Reading nanobody substitutions against an Rv0428c-like SH3 domain

An arginine stands out on one strand of this target, a long, charged side chain among leucine, valine and isoleucine neighbors. The target is a histone acetyltransferase Rv0428c-like SH3 domain-containing protein, possibly just one domain of it, and the binder is a nanobody.

Target sequence: MPPRQFLLTAEPGIRVVVRYRIDDGLTDALGYLLDTSDNSCTVRTRTSDVEIPLAMVIAAKEVPPPPPRRQSVRHAGGSLPPA

Starting nanobody: QLQLQESGPGLVKPSETLSLTCTVSGGSISSGDYFWGWIRQPPGKGLEWIGDILIGESTLYNPSLENRVTISVDTSKNQFSLKLSSVTAADTAVYYCARSDIGDDRIHKGRVRGQGTLVTVSS

Folding the sequences together gives this model.
Amino acid sequence: MPPRQFLLTAEPGIRVVVRYRIDDGLTDALGYLLDTSDNSCTVRTRTSDVEIPLAMVIAAKEVPPPPPRRQSVRHAGGSLPPA
Amino acid sequence: QLQLQESGPGLVKPSETLSLTCTVSGGSISSGDYFWGWIRQPPGKGLEWIGDILIGESTLYNPSLENRVTISVDTSKNQFSLKLSSVTAADTAVYYCARSDIGDDRIHKGRVRGQGTLVTVSS
């Protein structure tokens, strides 16, 4: 599925990876898809909300949740895990 | 001390499948938060991104190669692999495996990569 079509039809809240073009390179946003408009999508990563022009996207895919880890941070149910 | 080492045949016949393995030492490919992938450099040309695997078995491929490429992982051997089918002379290149941090705009070059292995497609 083309990445634009995937992002436009995906349910908000799913975990995604979006690879997109910047200046002379590529970068990624890995996190939770907050919304998609005709021109952009917003992904909540571990550190920030990233707005990505759909024209710059070269690949996008739903990804599974990260594997469980034994970390010092505890979160009660009902919250999204970190991206 | 993380190290990546490419291995596989250096010569592949046209129409056959190029197959390479990357062995990772000094760290675990299962640690998460990394892409593990492949880039190549044809002689006299720039680096070309082939694809990446995000642990959890999600893959991203360069759309120009998507129909010919498969990247897979064997976590028990701490290895990941590249298969590129139906090769031609245009696929002759130095192939590198690499680890990239998520959000690292240097994925084409990789932050940590192997020494590279030349694969020649020739009859």
């Amino acid at each position: 599925m083309p990445p634009r079509q995937f992002l436009l039809t995906a349910e908000p809240g799913i975990r995604v990876v979006v690879r997109y073009r910047i200046d002379d390179g590529l970068t990624d946003a890995l996190g939770y898809l907050l919304d998609t408009s005709d021109n952009s999508c917003t992904v909540r990563t571990r550190t920030s909300d990233v707005e990505i022009p759909l024209a710059m996207v070269i690949a996008a895919k739903e990804v599974p949740p990260p594997p469980p880890r034994r970390q010092s941070v505890r979160h009660a149910g009902g919250s999204l895990p970190p991206a | 001390q993380l190290q990546l080492q490419e291995s596989g045949p250096g010569l592949v016949k046209p129409s056959e499948t190029l197959s390479l393995t990357c062995t990772v030492s000094g760290g675990s490919i299962s640690s998460g938060d990394y892409f593990w992938g492949w880039i190549r450099q044809p002689p006299g040309k720039g680096l070309e991104w082939i694809g990446d695997i995000l642990i959890g078995e999600s893959t991203l491929y360069n759309p120009s190669l998507e129909n010919r490429v498969t990247i897979s992982v064997d976590t028990s051997k701490n290895q990941f692999s590249l298969k590129l089918s139906s090769v031609t002379a245009a696929d002759t290149a130095v192939y590198y495996c690499a680890r990239s941090d998520i959000g690292d705009d240097r994925i084409h070059k990789g932050r940590v990569r192997g020494q590279g292995t030349l694969v020649t497609v020739s009859s």

Every structure here is computed, and the effect of each change is inferred from those predictions rather than measured. The variants form a ranked series, each compared with the best design so far, called the parent. Numbering runs sequentially along each chain, with no antibody scheme, and substitutions are always in the binder.

Step 1 is G56V + D105I, in CDR2 and CDR3, after which predicted affinity is about level with the parent. Both add branched hydrophobic side chains, and one removes a negative charge. Neither design settles into a reliable pose, so there are no contacts to interpret, and the start remains the parent.

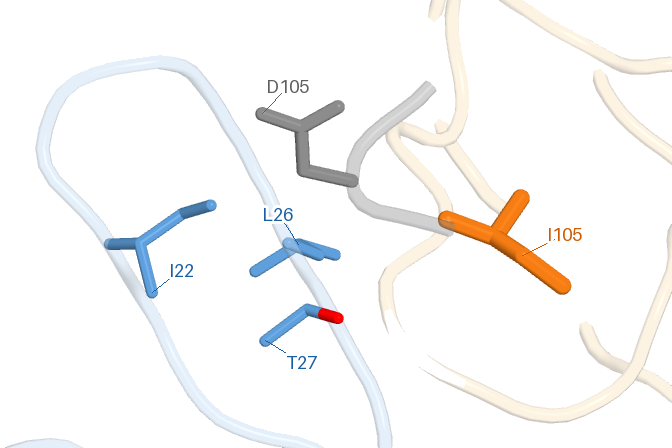
D105I with target I22, L26 and T27; in the close-ups, the old side chain is gray, the new one orange and target residues blue. Dashes in these pictures mark polar contacts in a single prediction; some don't hold up in repeat predictions, and the text doesn't count them.

In step 2, S58R in CDR2 weakens the predicted association relative to the parent. A small hydroxyl side chain becomes a long cation, but the binder's placement is too uncertain to say why that hurts.

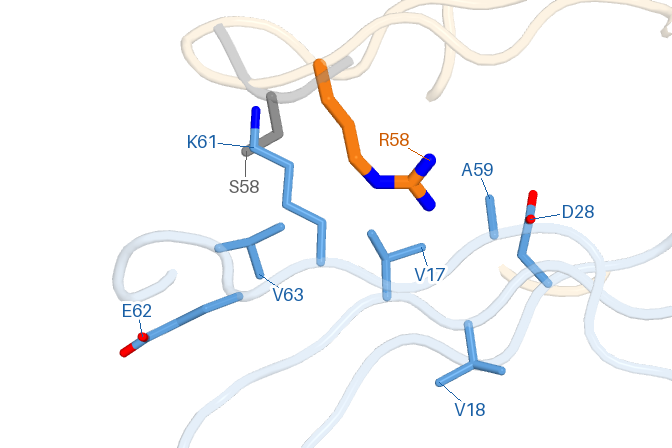
S58R with target V17, V18, D28, A59 and K61 to V63.

Under D105L + H108G, both in CDR3, modelled binding in step 3 is roughly preserved. L105 grazes target I22 and T27, while G108 finds no lasting partner. These marginal contacts bring no advantage, and the pair is not kept.

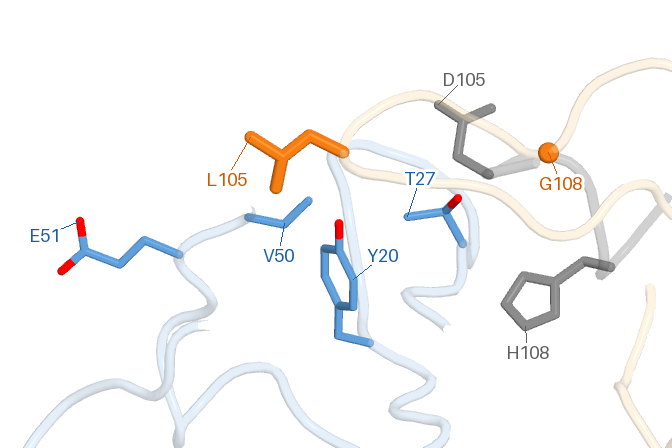
D105L + H108G with target Y20, T27, V50 and E51, the parent overlaid on the new pose.

Step 4 incorporates D52S + D105Y, which reduces predicted affinity. CDR2 and CDR3 each give up a carboxylate, for a small alcohol and an aromatic ring respectively. With no trustworthy pose and neither substitution tried alone, the loss cannot be assigned.

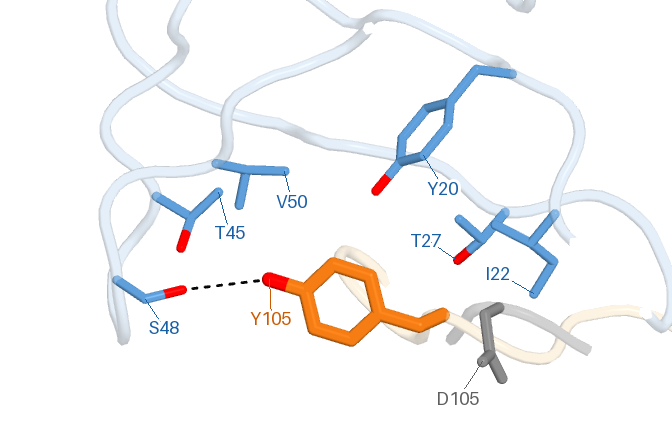
D105Y with target Y20, I22, T27, T45, S48 and V50, the parent overlaid on the new pose.

For G103N + I107Y in step 5, the computed outcome is a loss of engagement. CDR3 trades a flexible glycine for an amide and an isoleucine for a larger ring. Either could change the loop's shape, but the pose remains unresolved.

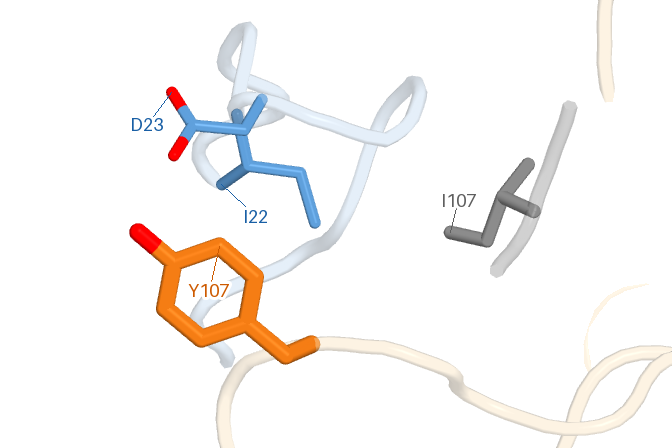
I107Y with target I22 and D23, the parent overlaid on the new pose.

Given S58K in step 6, the nanobody is expected to bind worse. Again there are no dependable contacts, though the losses with both lysine and arginine suggest that a long, positive side chain suits this CDR2 position poorly.

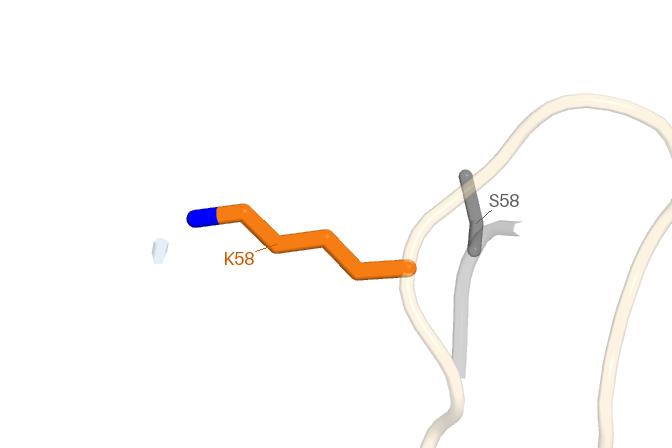
S58K, the parent overlaid on the new pose, with no target residue near enough to draw.

After S58I + D105A in step 7, the binder shows a large gain in predicted affinity. A confident pose appears, with I58 in CDR2 resting against target K61 and V63, and the backbone of A105 in CDR3 hydrogen bonding to target T27. Isoleucine plausibly suits the valine and the hydrocarbon stem of the lysine, whose charge could also explain the earlier trouble with cations. The substitutions share the credit, and this variant becomes the parent.

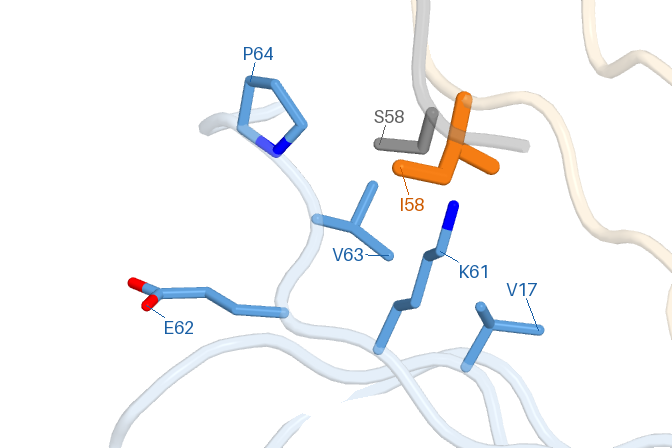
S58I with target V17 and K61 to P64.

In step 8, L54I in CDR2 greatly weakens the modelled association relative to that parent. L54 only brushes target L30; isoleucine loses even that, and binder L60 comes away from target K61. Branching nearer the backbone may disturb the loop, but the contacts hardly account for so large a drop.

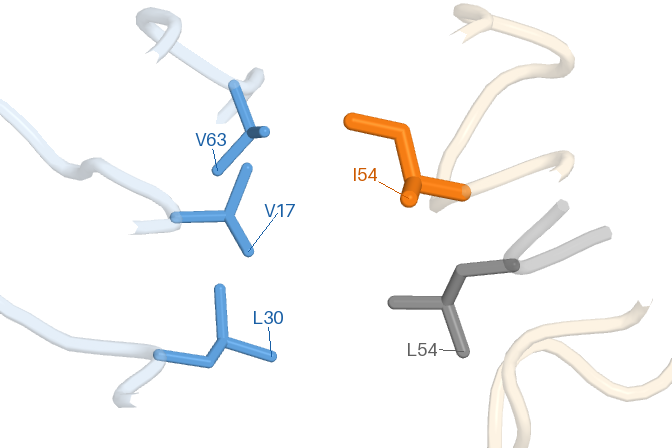
L54I with target V17, L30 and V63.

Under F35K + D52Y in step 9, predicted binding is severely impaired. In the parent, F35 of CDR1 lies against target D28, and D52 of CDR2 forms a salt bridge with target R19. The new residues hydrogen bond to target T27 and D28, but the bridge is gone and the pose shifts. CDR2 picks up other contacts while framework W49 leaves target R19, L26 and I58. The added hydrogen bonds apparently cannot replace the charge pair and aromatic packing.

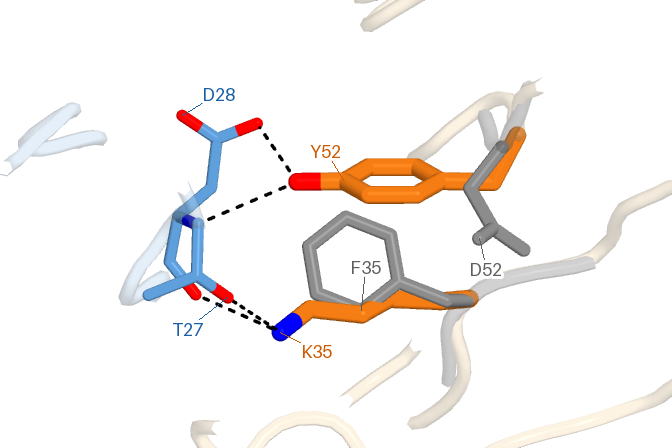
F35K + D52Y with target T27 and D28, the parent overlaid on the new pose.

Incorporating E57F + I107R in step 10 sharply reduces expected affinity. In CDR2, E57 gives up a salt bridge to target R15 and contact with P67, and phenylalanine meets target P64 instead. In CDR3, I107 had nestled against target R19, L26 and T27, pairing backbones with L26, whereas arginine holds nothing steadily. Repulsion from R19 may contribute, though either substitution could be responsible.

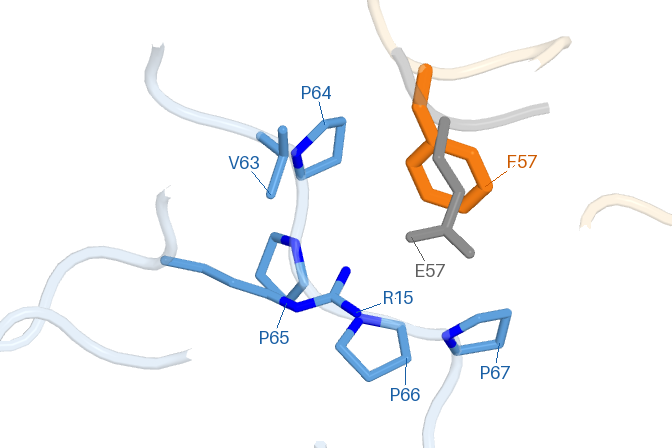
E57F with target R15 and V63 to P67.

The predicted outcome of Y61W in step 11 is a large loss. Tyrosine at this end of CDR2 just reaches target A59, and tryptophan only skims target A59 and K61. Neighboring binder L60 loses its packing on K61, as it does with L54I, so the bigger ring may act by unsettling its neighbor.

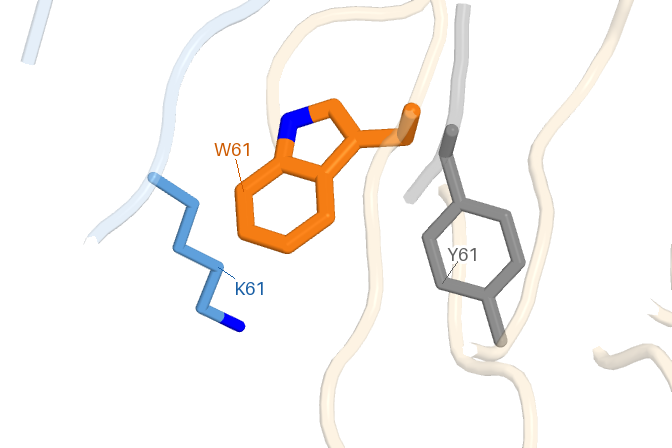
Y61W with target K61.

With A105V + R106I in step 12, the nanobody is expected to bind better. V105 trades the backbone bond to target T27 for packing against I22. Where R106 made only glancing contacts, I106 sits against target R19 and L26 and takes over the backbone pairing with L26 from binder I107. Elsewhere, binder P63 gains target A59 and binder L60 loses target R19. Replacing a cation near R19 with a hydrophobe probably helps CDR3 settle, but that effect is not isolated. Both substitutions are carried forward.

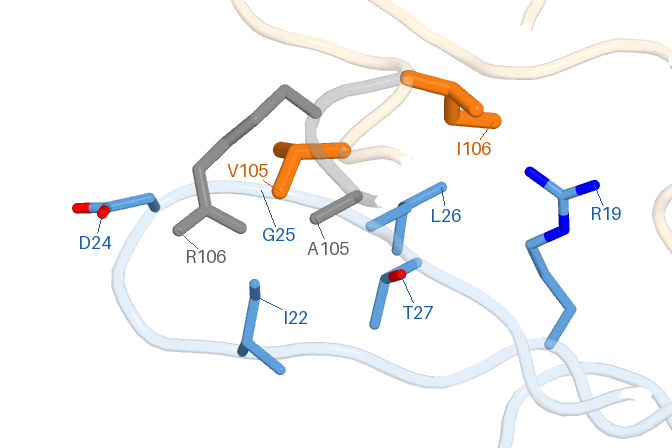
A105V + R106I with target R19, I22 and D24 to T27.

After D33A + E57G in step 13, computed affinity falls below the parent's. Salt bridges from D33 in CDR1 to target R46 and from E57 in CDR2 to target R15 disappear, as does packing on target P67. Neither small replacement keeps a steady contact, so lost charge pairing is a likely cause.

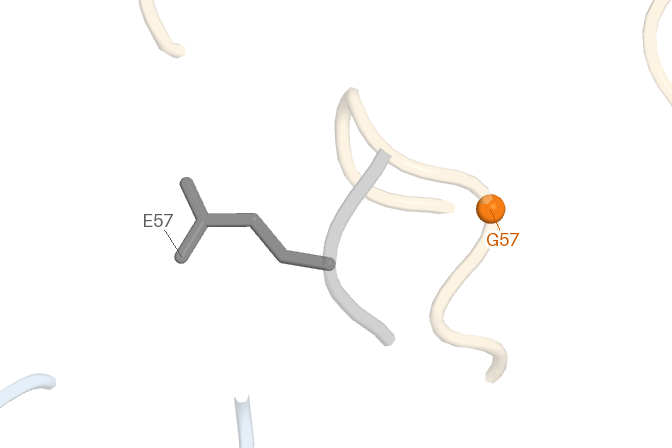
E57G, the parent overlaid on the new pose, with no target residue near enough to draw.

In step 14, I55Y in CDR2 strengthens the predicted association. Isoleucine had no stable partner, while tyrosine hydrogen bonds to target R15 and leans on V63, a mixed surface that seems to suit a ring with a polar tip. Binder F35, L54 and L60 gain packing on target V17, L30 and R19 respectively. Together these changes appear to outweigh losing the E57 salt bridge and the framework contacts with target A59. This is the new parent.

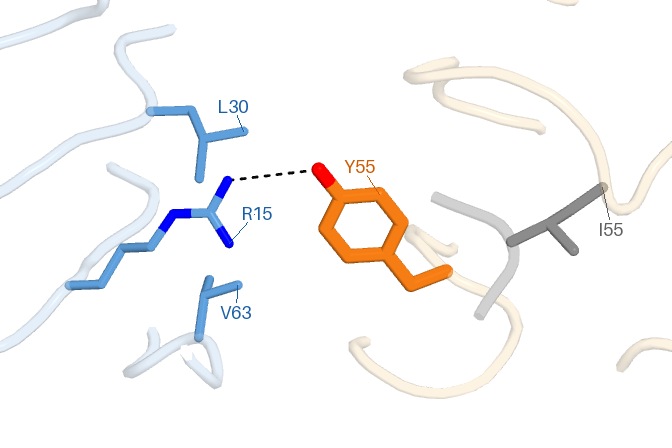
I55Y with target R15, L30 and V63.

Under G103T in step 15, modelled binding is badly impaired. The backbone of this CDR3 glycine hydrogen bonds to target T27 and D28, and threonine keeps no steady contact. That close approach may leave no room for a side chain, which would also fit the earlier loss with the pair containing G103N.

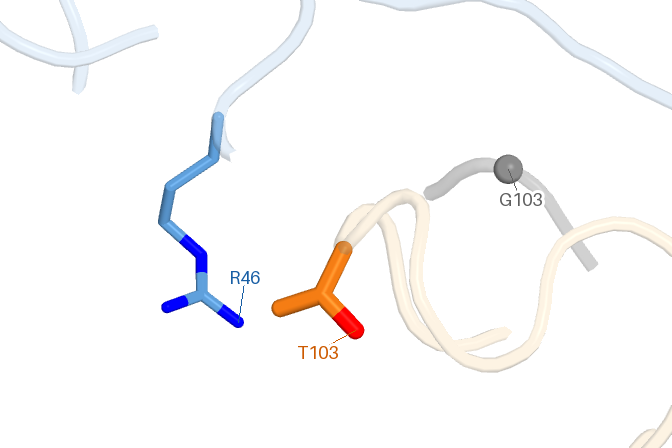
G103T with target R46, the parent overlaid on the new pose.

Step 16 incorporates L60D + V105H, and predicted affinity drops steeply, leaving no reliable pose. L60 in CDR2 had been seated among target V17, R19, A59 and K61, while V105 in CDR3 only grazed target I22 and D24 to T27. Burying a carboxylate in the leucine's place is the likelier problem, but histidine cannot be cleared.

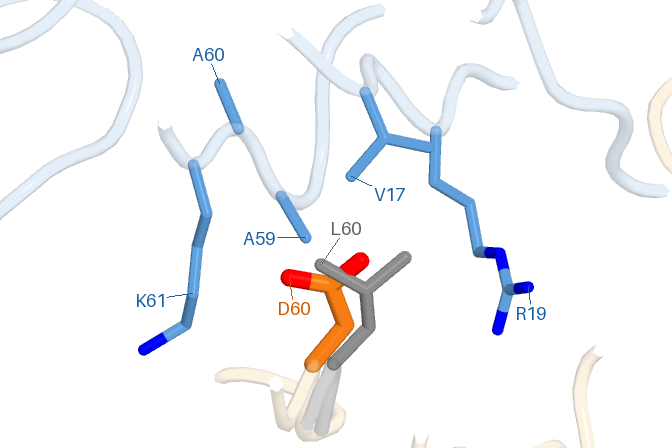
L60D with target V17, R19 and A59 to K61.

For I58S in step 17, the computed result is a loss of engagement. Binder I58 covers target K61, V63 and P64, whereas serine scarcely reaches V63 and P64. Binder L60 also leaves target K61, and a new hydrogen bond to that lysine from binder T59 does not compensate. This single reversion supports a role for hydrophobic bulk at this CDR2 position.

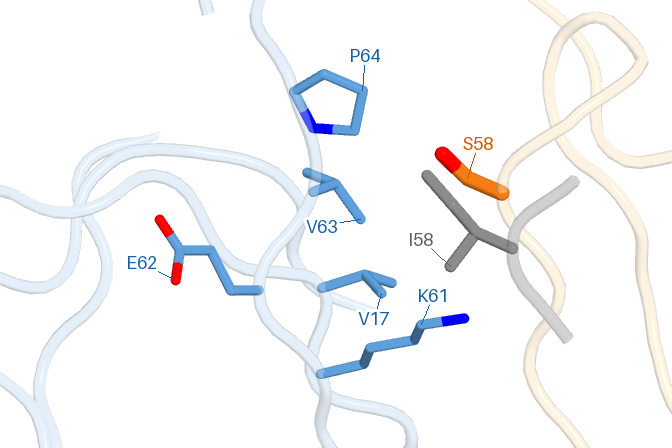
I58S with target V17 and K61 to P64.

Given D52G + L54K in step 18, the nanobody is expected to bind far worse. CDR2 loses the acid that pairs with target R19 and the leucine that rests on target L30, and the pose becomes uncertain. Either loss could matter, as could the added positive charge near an arginine.

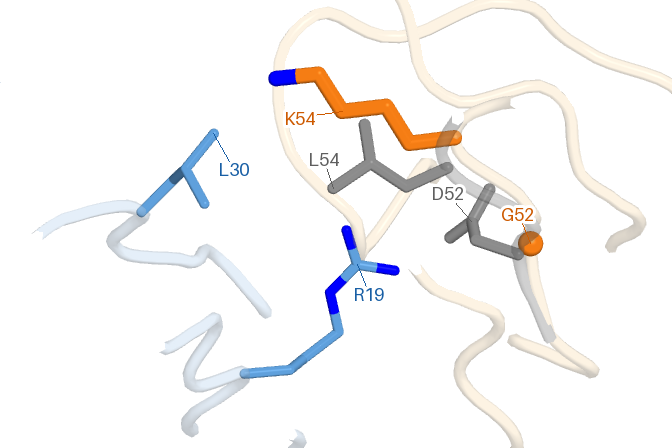
D52G + L54K with target R19 and L30, the variant overlaid on the parent's pose.

After F35Y + Y55I in step 19, the binder shows lower predicted affinity. Y35 in CDR1 adds a hydrogen bond to target D28 but no longer packs against V17, and I55 in CDR2 lets go of target R15 and V63. The binder's E57 salt bridge returns, while its L54 and L60 lose target L30 and R19. Undoing I55Y could explain much of this, so the effect of F35Y alone stays open.

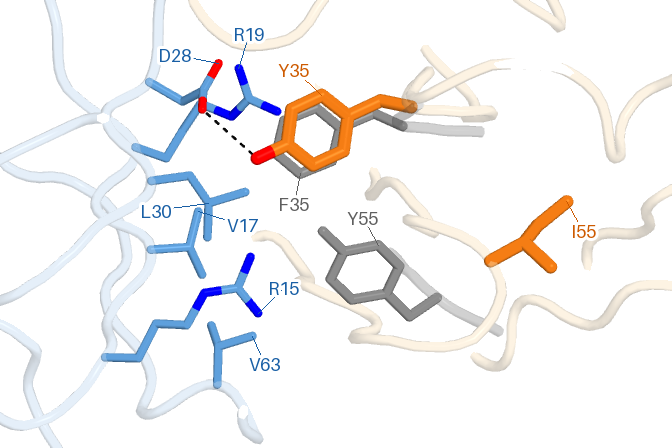
F35Y + Y55I with target R15, V17, R19, D28, L30 and V63.

The best design overall comes from step 14 and carries I55Y + S58I + D105V + R106I. It has a confidently modelled interface and is predicted to bind far better than the start.

Final nanobody: QLQLQESGPGLVKPSETLSLTCTVSGGSISSGDYFWGWIRQPPGKGLEWIGDILYGEITLYNPSLENRVTISVDTSKNQFSLKLSSVTAADTAVYYCARSDIGDVIIHKGRVRGQGTLVTVSS

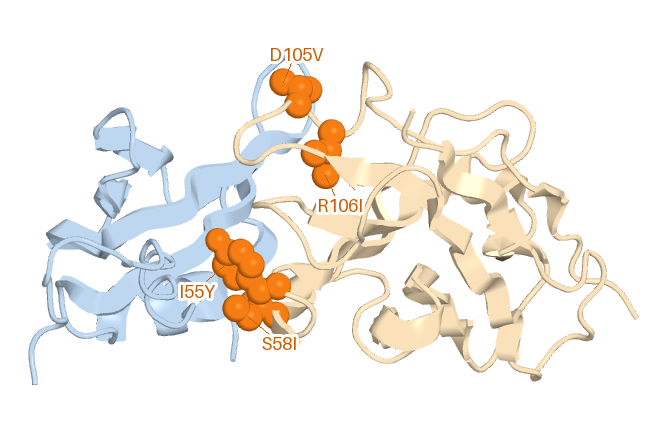
The final complex, target pale blue and binder pale orange, with side chains that differ from the start as orange spheres.

For this target, the predictions favor a largely hydrophobic CDR2 with polar groups placed at the target's arginines. That means binder I58 against target K61, V63 and P64, binder L60 among target V17, R19, A59 and K61, and binder L54 beside target L30. An acid at binder position 52 pairs with target R19, and a tyrosine at 55 reaches target R15. Outside CDR2, binder F35 and W49 supply aromatic packing. In CDR3, the favored arrangement has glycine at 103 for backbone bonds to target T27 and D28, valine at 105, and isoleucines at 106 and 107 over target L26.

The predictions disfavor cations or serine at binder position 58, a side chain at 103, and even the conservative-looking L54I and Y61W. On the less direct evidence of paired substitutions, they also argue against removing the acid at 52, stripping the acids at 33 and 57 together, or putting a charge at 35, 54, 60 or 107.